User: The target is a glutaredoxin domain-containing protein from Bacillota: MKEPKVLVYISNNSKECENVIQFLQEWHITYQTKNVNEQRANMKELQNLGIYGTPAIFVEGEKEPILGFQKNKLKYYLGLADKSMTYYSSLFDGYEHKSDNNHRF

The starting nanobody, with each chain numbered sequentially, is: DVQLVESGGGLVQPGGSLRLSCAASGFTFGDYAMGWFRQAPGKEREFIGAIFRGDGPTFYAISEKGRFTISRDNSKNTLYLQMNSLRPEDTAVYYCAKDSGRTDVLYAPDLYWGQGTLVTVSS

A model of the two together, with the target as the first chain:
Amino acid sequence: MKEPKVLVYISNNSKECENVIQFLQEWHITYQTKNVNEQRANMKELQNLGIYGTPAIFVEGEKEPILGFQKNKLKYYLGLADKSMTYYSSLFDGYEHKSDNNHRF
Amino acid sequence: DVQLVESGGGLVQPGGSLRLSCAASGFTFGDYAMGWFRQAPGKEREFIGAIFRGDGPTFYAISEKGRFTISRDNSKNTLYLQMNSLRPEDTAVYYCAKDSGRTDVLYAPDLYWGQGTLVTVSS
Repeated sequence: MKEPKVLVYISNNSKECENVIQFLQEWHITYQTKNVNEQRANMKELQNLGIYGTPAIFVEGEKEPILGFQKNKLKYYLGLADKSMTYYSSLFDGYEHKSDNNHRF
Repeated sequence: DVQLVESGGGLVQPGGSLRLSCAASGFTFGDYAMGWFRQAPGKEREFIGAIFRGDGPTFYAISEKGRFTISRDNSKNTLYLQMNSLRPEDTAVYYCAKDSGRTDVLYAPDLYWGQGTLVTVSS
């Protein structure tokens, strides 16, 4: 797998957490969750980082987590920023863009 | 010109109750999550809980759930902390906080703080 690992801290009854999960599913991103209501240790992990609330999204290779559902930031972290611009063309199904494989700026 | 002014602190006997208020100004109150923290003498600041934007749900930390209840009145720009069954270890300065972002997540480096209100639980 070349995709980064994605970890999402979630809580029950959170619309923003639902929105994050729906986004990841719509883009077929593999992810794991840690529920802070099911295990107190998960909440303590966030608090040790100065994070009080959910969702908190950690993407492998990125220095900063995404706090709350920040759709554009999540797209950039996952390398999805340009796909909305090619949205109307099925010609790019299976297309491999070599410059997008190195996470350069 | 963000201002957060806590009130309602004071001396209370063990087993008693106290309601703290946080009057907010300088921002659209309902657009931001708000939280309560406390700091006992000689200890690190401790997160109590938060309430999400709008009429959103509450989120409580390690503190005694069921003893503390967070609420907000967006029409009065006021955040509340109801504390019941108080114990001497609840003695602390209580702070309300506002995040600079428009999410349900409070992030310590970005918080605006009130001045605090002292709660003393003692016979």

Expert: All structures and binding outcomes here are computed predictions, not measurements.

User: What happens with F52N and P57H in the binder's CDR2?

Expert: This variant ranks far higher than the start and becomes the working design. Neither phenylalanine nor asparagine at 52 keeps a stable contact with the target. P57 only grazes target N13, and H57 brushes N12, N13 and S14. Histidine may suit that polar stretch, but such faint contacts don't explain the large gain, and neither substitution can be credited alone.

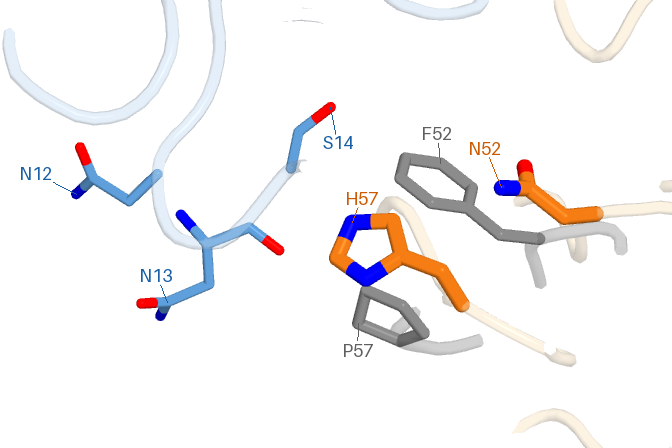
F52N and P57H near target N12, N13 and S14, with old side chains in gray, new ones in orange and target residues in blue. Here and below, any dashes link polar atoms that lie close in one sampled model; some don't hold up in repeat predictions, and the text doesn't count them.

User: How about D104G with L106F, in CDR3?

Expert: The pair scores far below the working design. Glycine removes an acid lying near the like-charged target E16, but makes no lasting contact itself. F106 keeps leucine's backbone hydrogen bond and packing with target Y52. The contacts leave the loss unexplained, though a looser loop or a bulkier side chain could contribute.

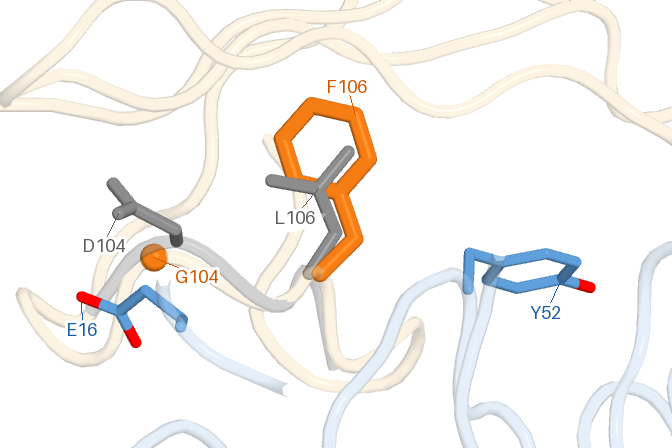
D104G and L106F with target E16 and Y52.

User: And L106K alone?

Expert: It is predicted to diminish binding sharply. L106 lies against target Y52 and pairs with its backbone, whereas the lysine variant cannot be placed reliably on the target. A charge is probably unwelcome beside this aromatic residue.

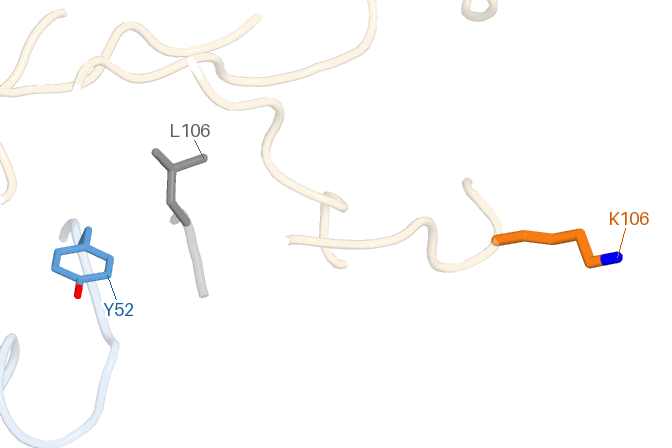
L106K overlaid on the working design's pose, beside target Y52.

User: What does Y107S do, one position along?

Expert: It ranks lower. Y107 rests against target G50, I51 and L67, while serine only skims G50, Y52 and L67. Losing the ring likely uncovers a nonpolar patch. In CDR2, N52 gains a hydrogen bond to the target's T54 backbone and H57 meets S14, but binder D55 nears the like charge of E16.

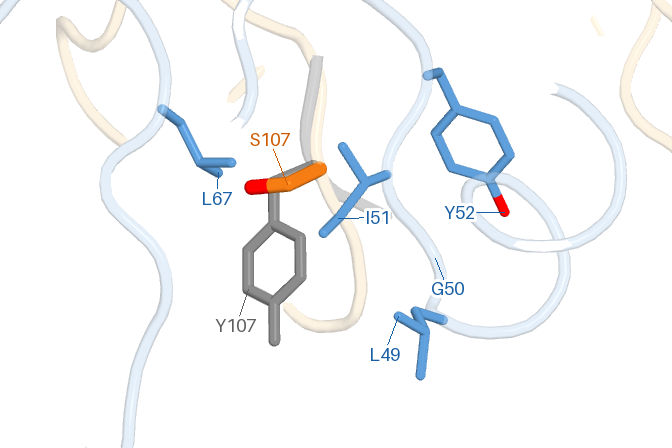
Y107S among target L49, G50, I51, Y52 and L67.

User: Suppose N52F in CDR2 comes with D104W in CDR3?

Expert: That is expected to hurt badly. Binder position 52 has no persistent contact either way, and W104 packs against target E16 where aspartate posed a charge conflict. The apparent relief doesn't account for the drop, which could come from either substitution.

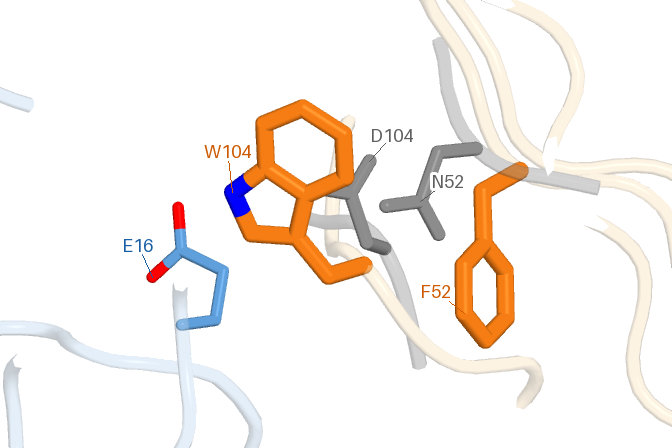
N52F and D104W with target E16.

User: What about F59S in CDR2?

Expert: It scores far below the working design. F59 nestles among target S11, V36, M43, Y52, G53 and T54, and serine holds on to none of them. A small polar side chain presumably leaves this partly hydrophobic surface unfilled.

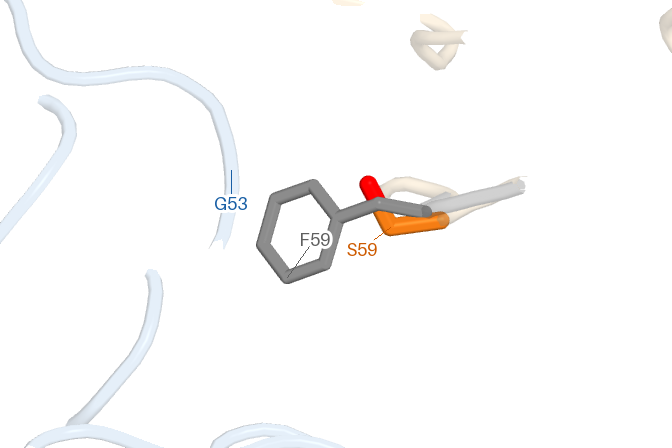
F59S near target G53, with the earlier binder overlaid on the new pose.

User: And F59V together with L106M?

Expert: This variant ranks lower. Of the phenylalanine's target partners, valine keeps only G53, while M106 preserves the backbone bond and packing with Y52. Binder N52 and H57 add hydrogen bonds to the target's T54 backbone and S11, respectively. Reduced packing at 59 is a plausible cause, though methionine's share is unknown.

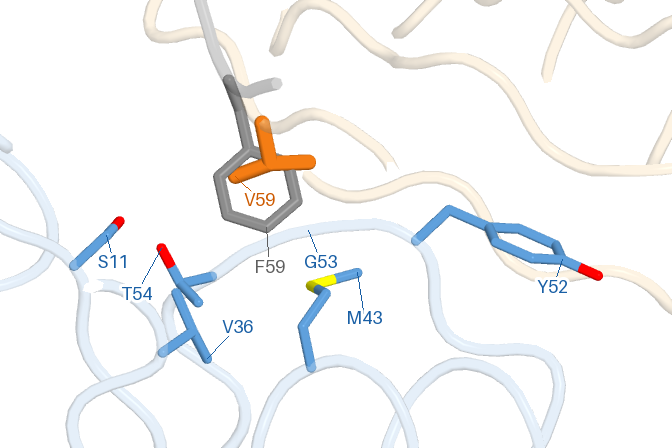
F59V with target S11, V36, M43, Y52, G53 and T54.

User: How does A108P in CDR3 fare?

Expert: It is predicted to boost binding, and joins F52N and P57H in the working design. Alanine touches target G50 and shares a backbone hydrogen bond with it. Proline, which has no amide hydrogen, gives that up and leans on target Y52.

Elsewhere, binder R53 gains a salt bridge to target E16, and framework residues Y60 and I62 form backbone hydrogen bonds to target Q47 and R40. F59 stops packing against target V36, and L106 against Y52. Proline may stiffen the loop in a shape that seats the whole binder better.

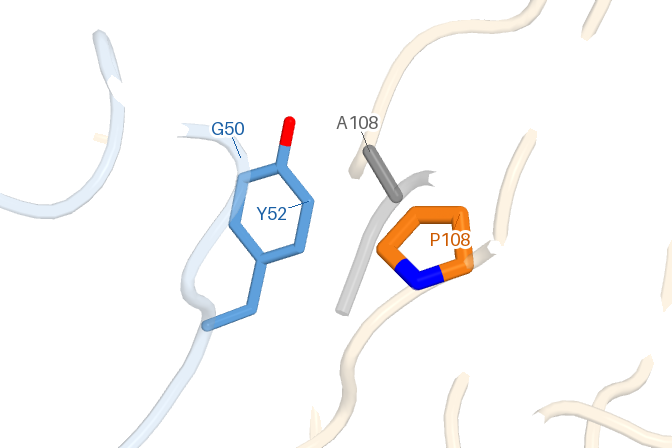
A108P beside target G50 and Y52.

User: What comes of T103R with D104S, both in CDR3?

Expert: The variant ranks about level with the working design, which stays unchanged. T103 touches target G68, and arginine adds packing with L67 and a hydrogen bond to its backbone. S104 keeps the backbone bond to target E16 and replaces the charge conflict with another hydrogen bond. Binder R53 loses its salt bridge, however, so gains and losses may cancel.

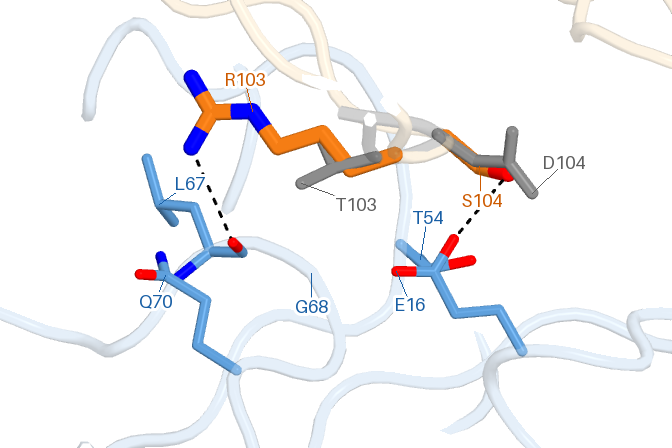
T103R and D104S with target E16, T54, L67, G68 and Q70.

User: And L106E plus Y107T?

Expert: Together they score far below the working design. L106's backbone bond to target Y52 and Y107's packing against G50, I51 and L67 give way to a complex too uncertain to read. Adding charge and removing a ring probably both suit this nonpolar stretch poorly.

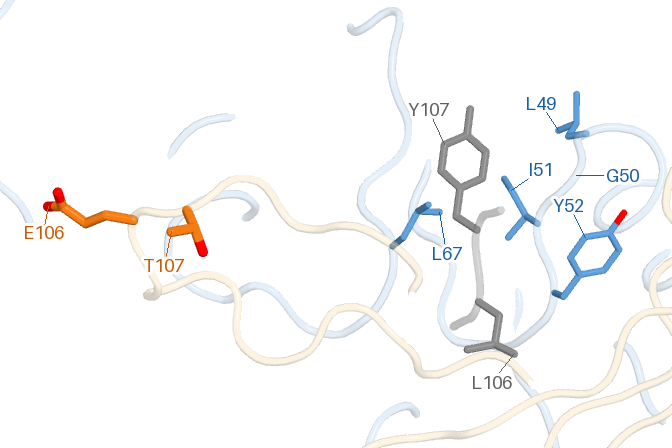
L106E and Y107T overlaid on the working design's pose, near target L49, G50, I51, Y52 and L67.

User: What about T103K with D104T?

Expert: They are expected to hurt considerably. K103 lies against target L67, where threonine met G68. T104 trades aspartate's backbone bond and charge conflict with target E16 for packing there and a hydrogen bond to the T54 backbone. The binder also shifts on the target, so these contacts may reflect a poorer overall fit.

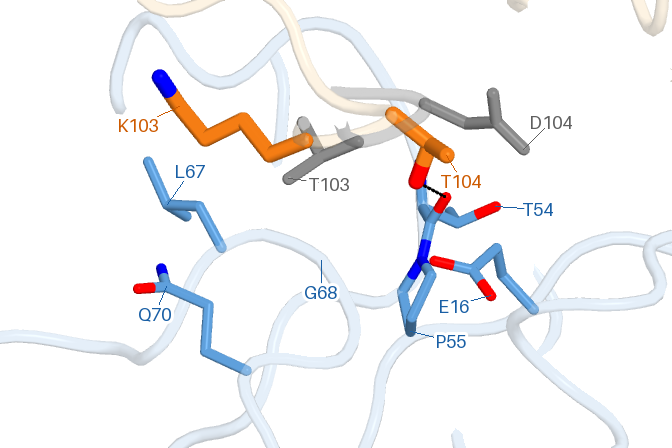
T103K and D104T with target E16, T54, P55, L67, G68 and Q70.

User: How do N52P and D104S do together?

Expert: They rank lower. Proline at binder position 52, like asparagine, has no settled contact. S104 again keeps the backbone bond to target E16 and adds a hydrogen bond, while binder K65 comes near the similarly positive target R40. That repulsion may contribute, but this variant can't separate the substitutions.

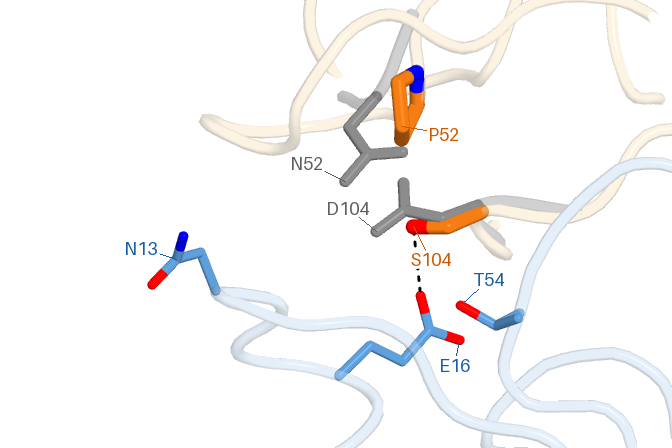
N52P and D104S with target N13, E16 and T54.

User: What if F59L is paired with L106F?

Expert: Predicted binding diminishes greatly. L59 still reaches target M43 and Y52 but loses G53. F106 retains the backbone bond with target Y52 and adds packing against it. Both positions stay hydrophobic, which suggests that shape matters too.

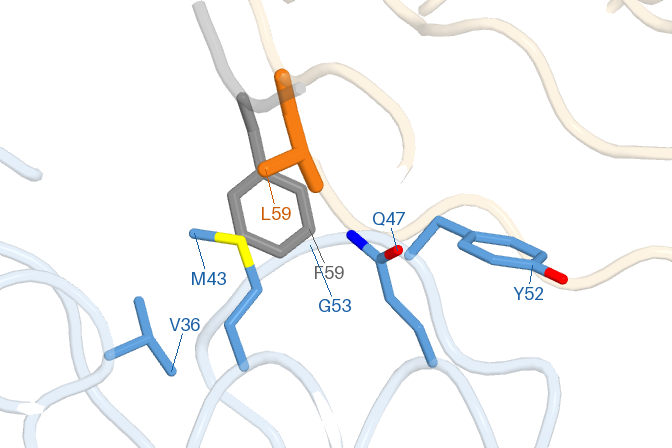
F59L with target V36, M43, Q47, Y52 and G53.

User: And L106F with P108T?

Expert: This ranks far lower. F106 again adds packing to its backbone bond with target Y52. T108 touches Y52 as proline does, and hydrogen-bonds to the target's G50 backbone. Yet the R53 salt bridge and the Y60 and I62 bonds that arrived with proline disappear, consistent with proline supporting the wider interface.

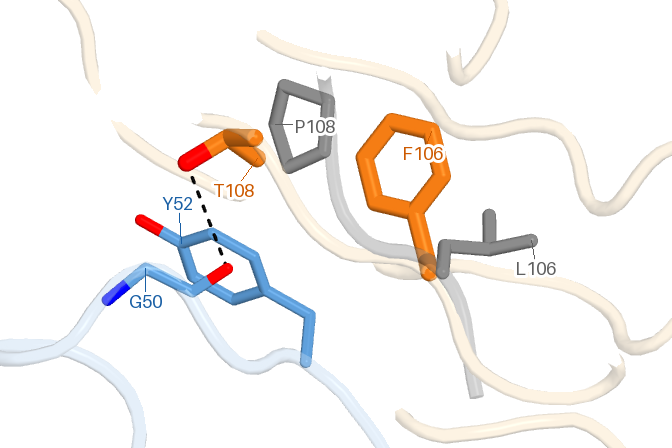
L106F and P108T beside target G50 and Y52.

User: What does L106R do?

Expert: It is expected to hurt severely. Leucine's backbone pairs with target Y52, but with arginine no dependable binding arrangement emerges. As with lysine, a long charged side chain seems to fit poorly here.

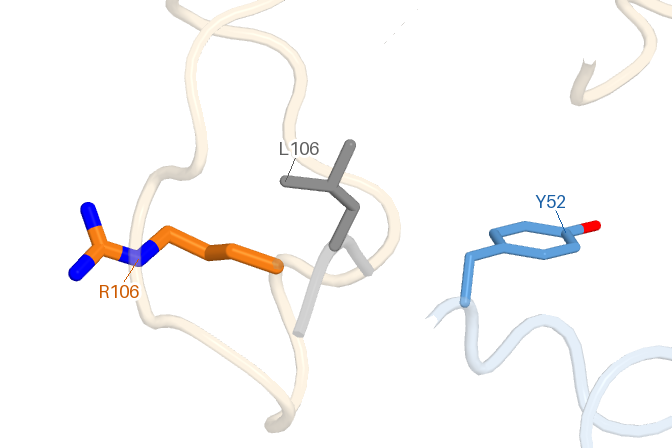
L106R overlaid on the working design's pose, beside target Y52.

User: And D104S by itself?

Expert: It scores far below the working design. Serine keeps the backbone bond to target E16 and swaps the charge conflict for a hydrogen bond, and binder F59 gains contact with target Q47. However, the salt bridge from binder R53 to E16 is lost.

Aspartate may help position R53, but that can't be the whole explanation, since T103R with D104S also loses the bridge and ranks level. The comparison suggests that T103R offsets the cost of serine, and N52P appears to soften it too.

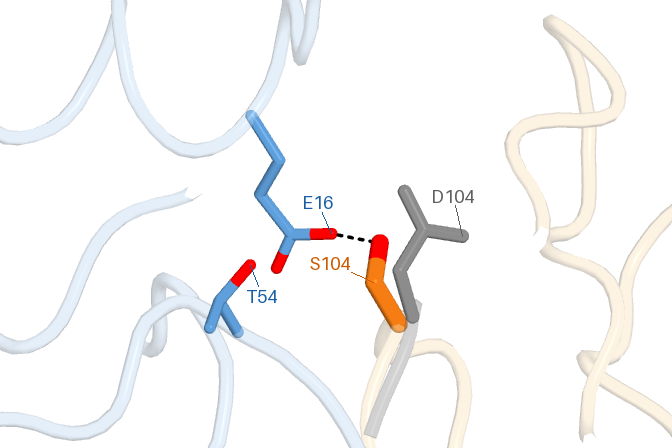
D104S with target E16 and T54.

User: Which design ranks highest overall?

Expert: The one carrying F52N, P57H and A108P ranks far higher than the start, with moderate confidence in its predicted interface. Its sequence is: DVQLVESGGGLVQPGGSLRLSCAASGFTFGDYAMGWFRQAPGKEREFIGAINRGDGHTFYAISEKGRFTISRDNSKNTLYLQMNSLRPEDTAVYYCAKDSGRTDVLYPPDLYWGQGTLVTVSS

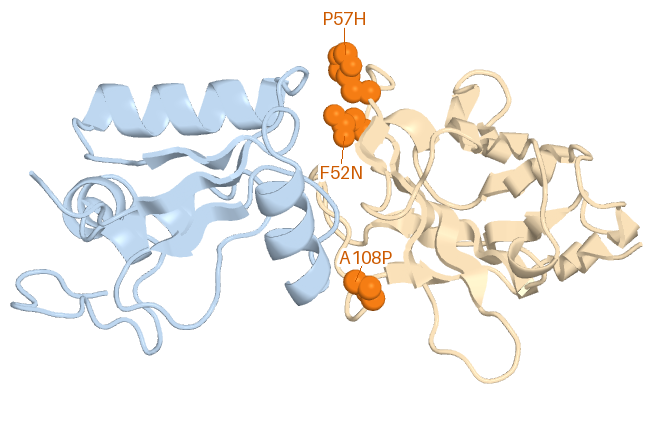
The whole final complex, with the target in pale blue, the binder in pale orange and the side chains from F52N, P57H and A108P as orange spheres.

User: What does this target want from a binder?

Expert: The predictions favor well-fitted nonpolar side chains around the target's G50 to T54 loop. Target Y52 is central, meeting binder F37, F47, F59 and P108 and pairing with the backbone of L106. Aromatic rings are preferred at binder 59, against target M43, Y52 and G53, and at 107, against G50, I51 and L67. Leucine is favored at 106 and proline at 108, while V105, never varied, covers target G53, T54 and L67.

Around that core, binder R53 pairs with target E16, and the Y60 and I62 backbones bond to target Q47 and R40. Binder N52 and H57 are favored as a pair, for reasons the contacts don't reveal. Aspartate is worth keeping at 104 despite nearby E16, since no variant replacing it ranks higher.

The predictions argue against charge at 106 and smaller side chains at 59 or 107. Phenylalanine at 106 also looks risky, although it appears only alongside other substitutions. An added local hydrogen bond is no assurance of better predicted binding, especially when contacts elsewhere are lost.